# A nanobody against a streptococcal nuclease domain

The starting design is a nanobody (VHH) modelled against a Streptococcus protein, or one domain of it, annotated as containing a Phage-Barnase-EndoU-ColicinE5/D-RelE-like nuclease 3 domain. Every structure and binding effect described here is computed, not measured.

Target: MQKVTEVGKFSQEIITEFGLSYNENDPIILAKNRKKHMLKRHGDEFADFEKTYSQIPDILTTPDYVGLHPDGKSLQFVKLLEENTLVAVRLDPKNGSVRTMYPLTDNKLKNYLDAKRMRKM

Starting design: QVQLQESGGGLVQPGGSLRLSCAASGSVSSILSMGWYRQAPGKQREQVATIQSNGIIGYADSVKGRFTISRDNAKNTVYLQMNSLKPEDTAVYYCNAISWNEAEGYRPSWGQGTQVTVSS

Predicted complex (target, then binder):
């Protein structure tokens, strides 16, 4: 059985900023099978994947930057950590769903900011 | 830029219905979300209903089951069907759009508002 965990909530600030169709405190969930996908695709990119994975709730609760992907389908949460990290959240009808995470180089973060893809929180 | 024009407000008795319209013009292909907010005198503006470009629709708890948002993509227009109106629904209703493009980044746009008054 696939288990999901609530790892974050939509704040009113983010809902209003990006015009989202949620209520304050609607959940952001993470399914256990997503850890395997993240580890397979991005595990080698982190110095300590398990540490950063455990920080997903902090990244979602107190992000440094948030952006709505220009395709309108996902939010991207960025937190400045020892390894700057992006967590991608798909916008589902009743909740957000964590899809992936990956580290950001300084240059890649700068590129997102220059492209106006992110709001500072 | 995106320009928004609301219409359809008015005076209605409790239990009545109104349909609001919001027509978008300008850079309409850049719109990621449209919705309705309302503000009663002395209160803060509150979200009523939204429809995202990916089709997700949401409602404030106070209007669920009574209000329906819909979109006509060919006309770049969103509608708010308001049924079973209550005096508490009295407010100025504002259309809102959130857009993004590479030149400007994220931008909100607001209509001028349309008054809805629910009174005996």

Numbering runs sequentially along each chain, without an antibody scheme. The nanobody's CDR2 follows a target loop, with Thr50, Gln52 and Ile56 around the target's Ser21. Ser33 in CDR1 and Gln47 in the framework hydrogen-bond to the same loop, while Leu32 rests on the target's Leu68. In CDR3, Ile98 meets the target's Phe18, Trp100 its Pro70 and Arg117, and Tyr106 a patch between Phe18 and Arg119.

Each step makes substitutions in the template, the best nanobody so far, and is judged against it.

## CDR3 near the target's C-terminus

Tyr106Glu is likely a setback for binding. Tyrosine lies against the target's Phe18, Leu68, Arg117 and Arg119 and hydrogen-bonds to the Leu68 backbone. Glutamate instead forms a salt bridge with Arg117 and a hydrogen bond with His69, in a different pose. A charge pair apparently cannot replace the ring's broad contact, and tyrosine stays.

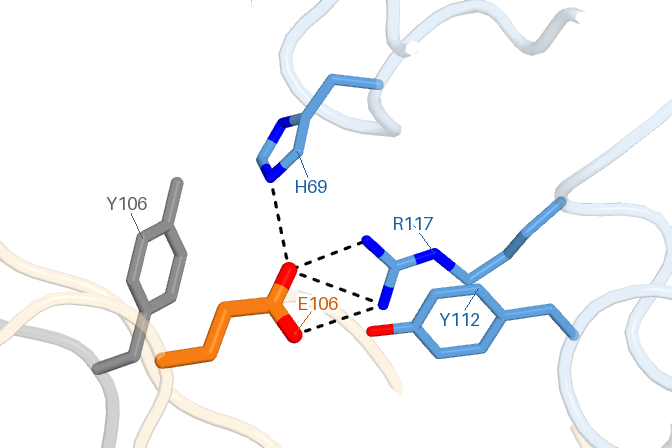
Tyr106Glu near the target's His69, Tyr112 and Arg117, with the old binder laid onto the new pose, the old side chain gray, the new one orange and target residues blue. The close-ups each come from a single predicted structure, whose polar contacts are dashed; a bond that most other predictions lack is treated as absent in the text.

With Ala103Pro, predicted affinity worsens. Both residues only graze the target's Lys116, so the contacts offer no explanation. Proline may restrict the loop's backbone unfavorably, and alanine is kept.

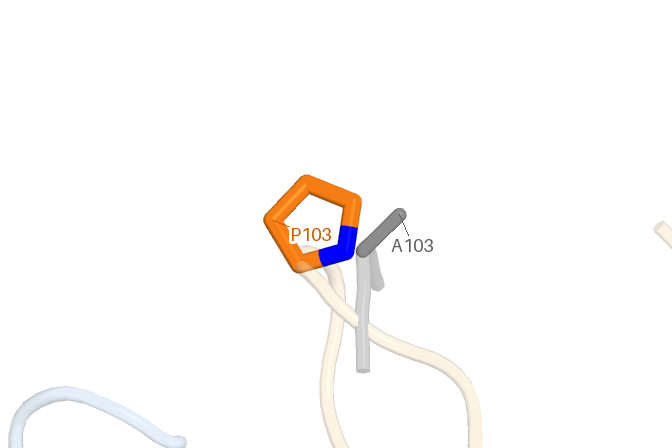
Ala103Pro, with no target residue close enough to be drawn.

## CDR2 along the Ser21 loop

Should Gly58Ile be made, recognition of the target is expected to deteriorate sharply. Glycine sits at the edge of contact with the target's Ser21, and with isoleucine the complex cannot be placed reliably. A branched side chain may crowd this spot or strain the backbone. Glycine remains.

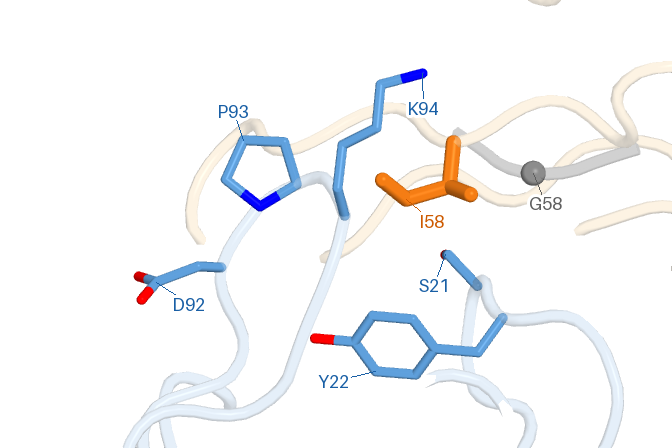
Gly58Ile with the target's Ser21, Tyr22, Asp92, Pro93 and Lys94.

Gln52Met is likely an improvement in binding. Methionine keeps glutamine's contact with the target's Leu20 and Ser21 but gives up a hydrogen bond to the Ser21 backbone. Elsewhere, the binder's Tyr106 gains one to the target's Arg117 backbone. A flexible nonpolar chain plausibly suits the neighboring leucine, though the benefit may be indirect. Met52 enters the template.

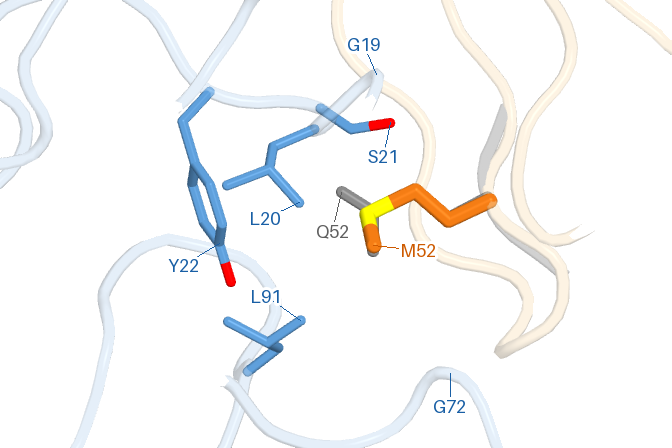
Gln52Met with the target's Leu20, Ser21 and nearby residues.

## The surfaces around Phe18 and Gly72

For Ile98Phe, computed affinity falls steeply. Isoleucine at this CDR3 position rests on the target's Phe18, whereas phenylalanine meets Gly19. The binder's Ser33, Gln47 and Thr50 each lose a contact along the target's Gly19 to Ser21 stretch, suggesting that in this template the ring unsettles its surroundings. The template is unchanged.

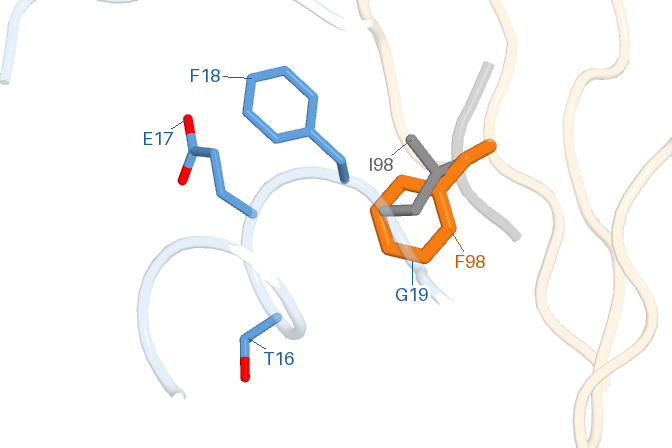
Ile98Phe with the target's Thr16, Glu17, Phe18 and Gly19.

If Asn54Thr is made, recognition is predicted to improve. Asparagine in CDR2 hydrogen-bonds to the backbone of the target's Gly72, while threonine nestles against Gly72 and Lys73. The binder's Tyr59 also gains a backbone hydrogen bond to the target's Asn23. The compact, methyl-bearing side chain may let CDR2 settle better, and it is carried forward.

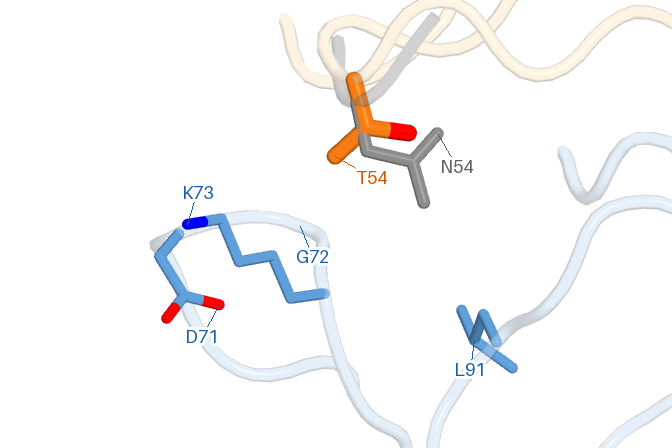
Asn54Thr with the target's Asp71, Gly72, Lys73 and Leu91.

## CDR3 across Phe18 and Leu68

Ile98Phe + Glu102Pro + Pro108His is likely a gain in affinity. Phe98 now spreads over the target's Glu17, Phe18, Gly19 and Leu68. His108 hydrogen-bonds to the backbone of the target's Thr16 and Glu17, where proline had no lasting contact, and position 102 remains peripheral. The binder's Tyr106 adds contact with the target's Met118, although Ser33 no longer lies against Gly19.

Since phenylalanine alone fared badly, its companions may help to seat the ring, but their contributions cannot be separated. All three join the template.

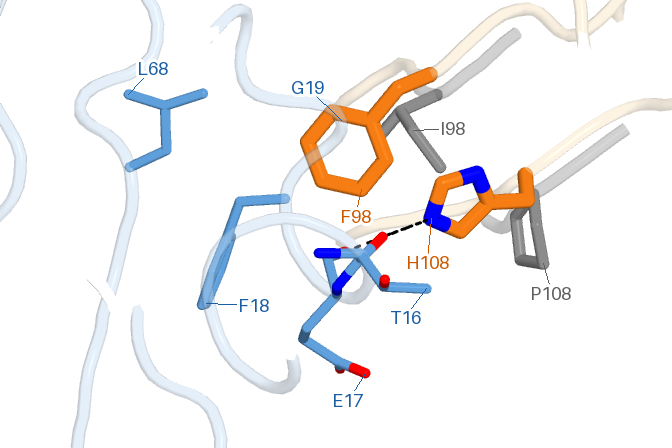
Ile98Phe and Pro108His with the target's Thr16 to Gly19 and Leu68.

Under Leu32Ile + Tyr106Trp + His108Gln, predicted affinity worsens greatly. Ile32 only brushes the target's Leu68 and Pro70, on which leucine rested. Trp106 retains Phe18 and Leu68 but loses tyrosine's backbone hydrogen bonds and its reach to the target's Arg117 through Arg119. Gln108 makes no stable contact. With three sites weakened together, none can be singled out, and the set is discarded.

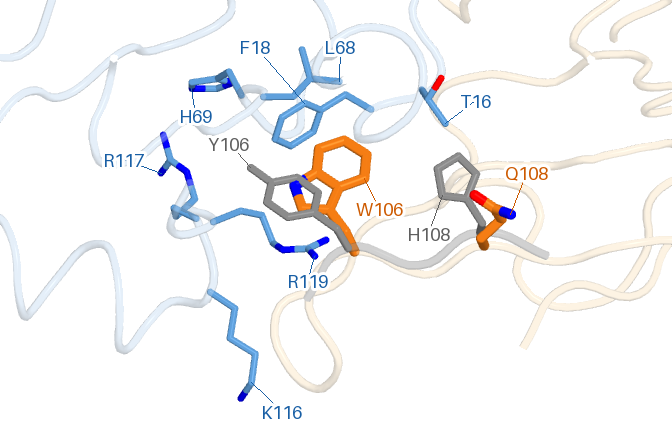
Tyr106Trp and His108Gln with target residues including Thr16, Phe18, Leu68 and Arg117.

Should Phe98Trp be made, modelled recognition deteriorates severely. Tryptophan covers the same target residues and adds a hydrogen bond to the Glu17 backbone. Farther off, contacts rearrange: among other changes, the binder's Thr54 leaves the target's Gly72 and Tyr59 loses its bond to Asn23. The larger ring may shift CDR2's seating, so phenylalanine stays.

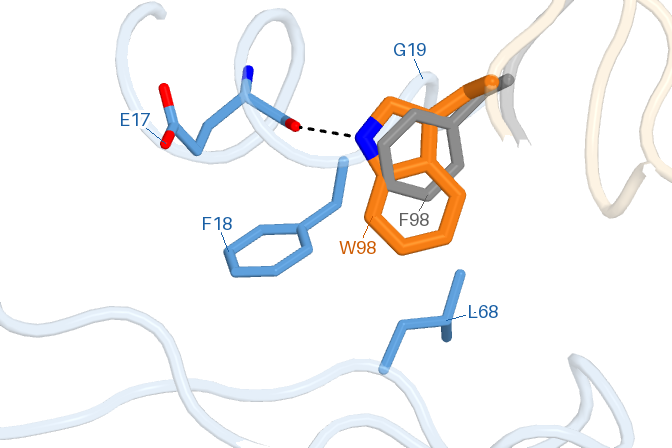
Phe98Trp with the target's Glu17, Phe18, Gly19 and Leu68.

## The CDR2 strand beside Leu20 and Ser21

Ile51Leu is likely a wash for binding. Isoleucine scarcely reaches the target's Ser21, and leucine has no persistent contact. The binder's Thr50 and Ile56 lose their backbone hydrogen bonds to Ser21, while Thr50 gains contact with the target's Leu20. These changes may offset one another. The template keeps isoleucine.

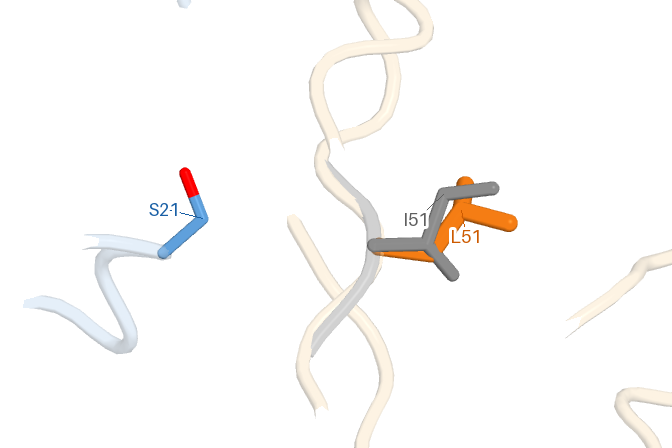
Ile51Leu with the target's Ser21.

With the reversion Met52Gln, predicted affinity is about maintained. Glutamine still lies on the target's Leu20 and Ser21 and recovers its bond to the Ser21 backbone, while the binder's Thr54 slips off the target's Gly72. Methionine's earlier advantage thus seems to depend on context, although it is retained.

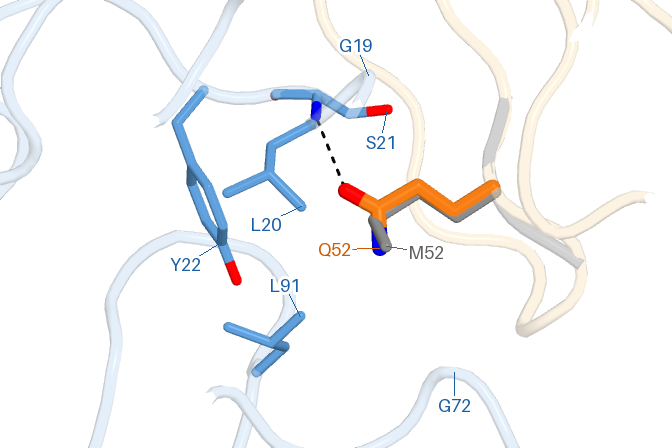
Met52Gln with the target's Leu20, Ser21 and nearby residues.

## The three loops and the Gly19 region

If Gly58Thr + Phe98His + Tyr106Leu is made, recognition is expected to deteriorate markedly. Thr58 gains contact with the target's Ser21 and Tyr22. His98 hydrogen-bonds to the target's backbone at Thr16, Glu17 and Gly19 but leaves Leu68, and Leu106 holds only Phe18. Lost aromatic coverage is a plausible cause, though none of the substitutions is isolated. None is kept.

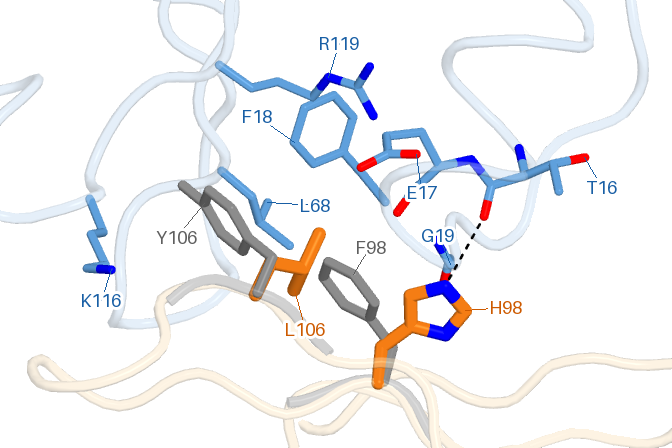
Tyr106Leu and Phe98His with target residues including Phe18, Gly19, Leu68 and Arg119.

Ser33His + Ile57Tyr + Pro102Trp is likely a major setback for binding. His33 trades serine's bond to the target's Gly19 backbone for one to Phe18, and touches Gly19 and Leu68. Trp102 reaches the target's Ala115, and position 57 stays marginal. Meanwhile the binder's Leu32, Thr54 and Ile56 lose contacts with the target's Pro70, Gly72 and Ser21, respectively. The combined bulk may disturb the fit, and the template stands.

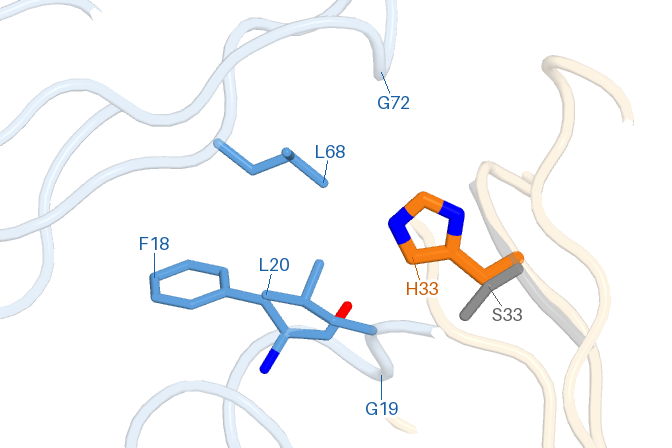
Ser33His with the target's Phe18, Gly19, Leu20, Leu68 and Gly72.

For Phe98Arg, computed affinity is much worse. Arginine bonds to the backbone of the target's Thr16, which the binder's His108 loses, and no longer lies against Glu17 or Leu68. The binder's Tyr106 also loses the target's Gly67 and Met118. A flexible, charged chain seems a poor stand-in for the ring on this largely nonpolar patch, and it is not adopted.

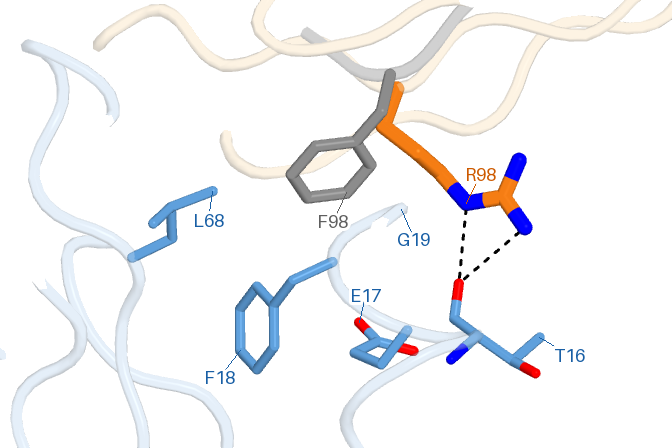
Phe98Arg with the target's Thr16 to Gly19 and Leu68.

Should Gly58Thr + Phe98Asn + Tyr106Trp be made, recognition is predicted to deteriorate substantially. Thr58 again meets the target's Ser21 and Tyr22, but Asn98 covers only Phe18 and Gly19, and Trp106 only Phe18 and Leu68. The binder's Tyr59 also loses its bond to the target's Asn23. Reduced CDR3 coverage may be responsible, without implicating any one substitution. The set is dropped.

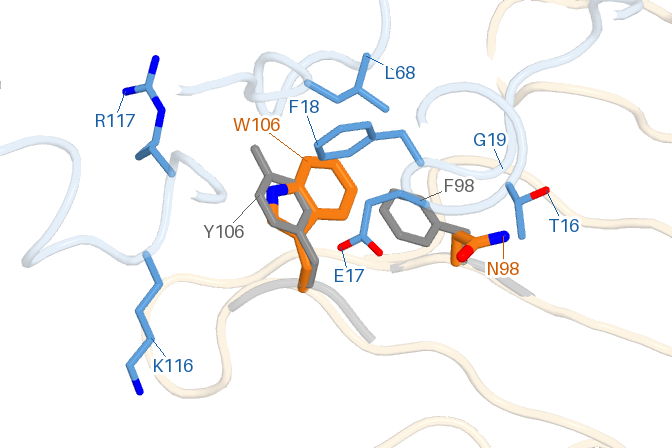
Tyr106Trp and Phe98Asn with target residues including Phe18, Gly19, Leu68 and Arg117.

## The whole interface

The best design carries Gln52Met + Asn54Thr + Ile98Phe + Glu102Pro + Pro108His. It is predicted to bind far better than the starting design, and its interface is modelled with confidence.

Best design: QVQLQESGGGLVQPGGSLRLSCAASGSVSSILSMGWYRQAPGKQREQVATIMSTGIIGYADSVKGRFTISRDNAKNTVYLQMNSLKPEDTAVYYCNAFSWNPAEGYRHSWGQGTQVTVSS

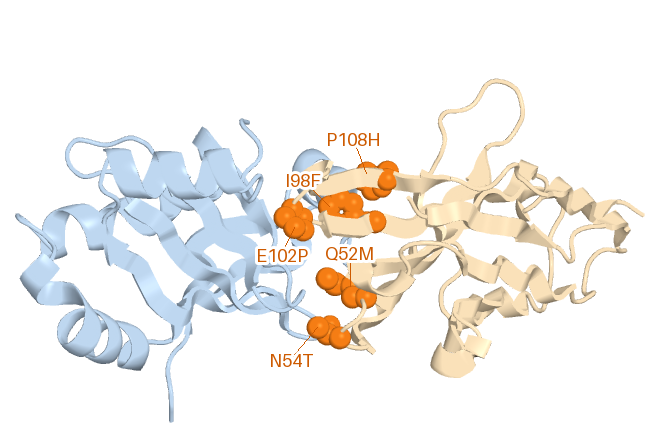
The final complex, with the target pale blue, the binder pale orange and side chains that differ from the start as orange spheres.

The predictions favor two aromatic side chains over the target's Phe18 and Leu68. Tyrosine at binder position 106 combines a broad face with hydrogen bonds to the target's backbone. Phenylalanine suits position 98 when accompanied by Pro102 and His108, the latter bonding to the target's Thr16 and Glu17. The binder's Leu32 and Trp100 cover the target's Pro70, though neither is varied alone.

Along the target's Ser21 loop, where the binder's Thr50, Ile56 and Tyr59 make backbone hydrogen bonds, the predictions favor compact threonine at 54, methionine or glutamine at 52, and glycine at 58. They disfavor isoleucine at 58, proline at 103, glutamate at 106, and tryptophan or arginine at 98. A new hydrogen bond or salt bridge is not expected to help when it comes at the cost of the surrounding fit.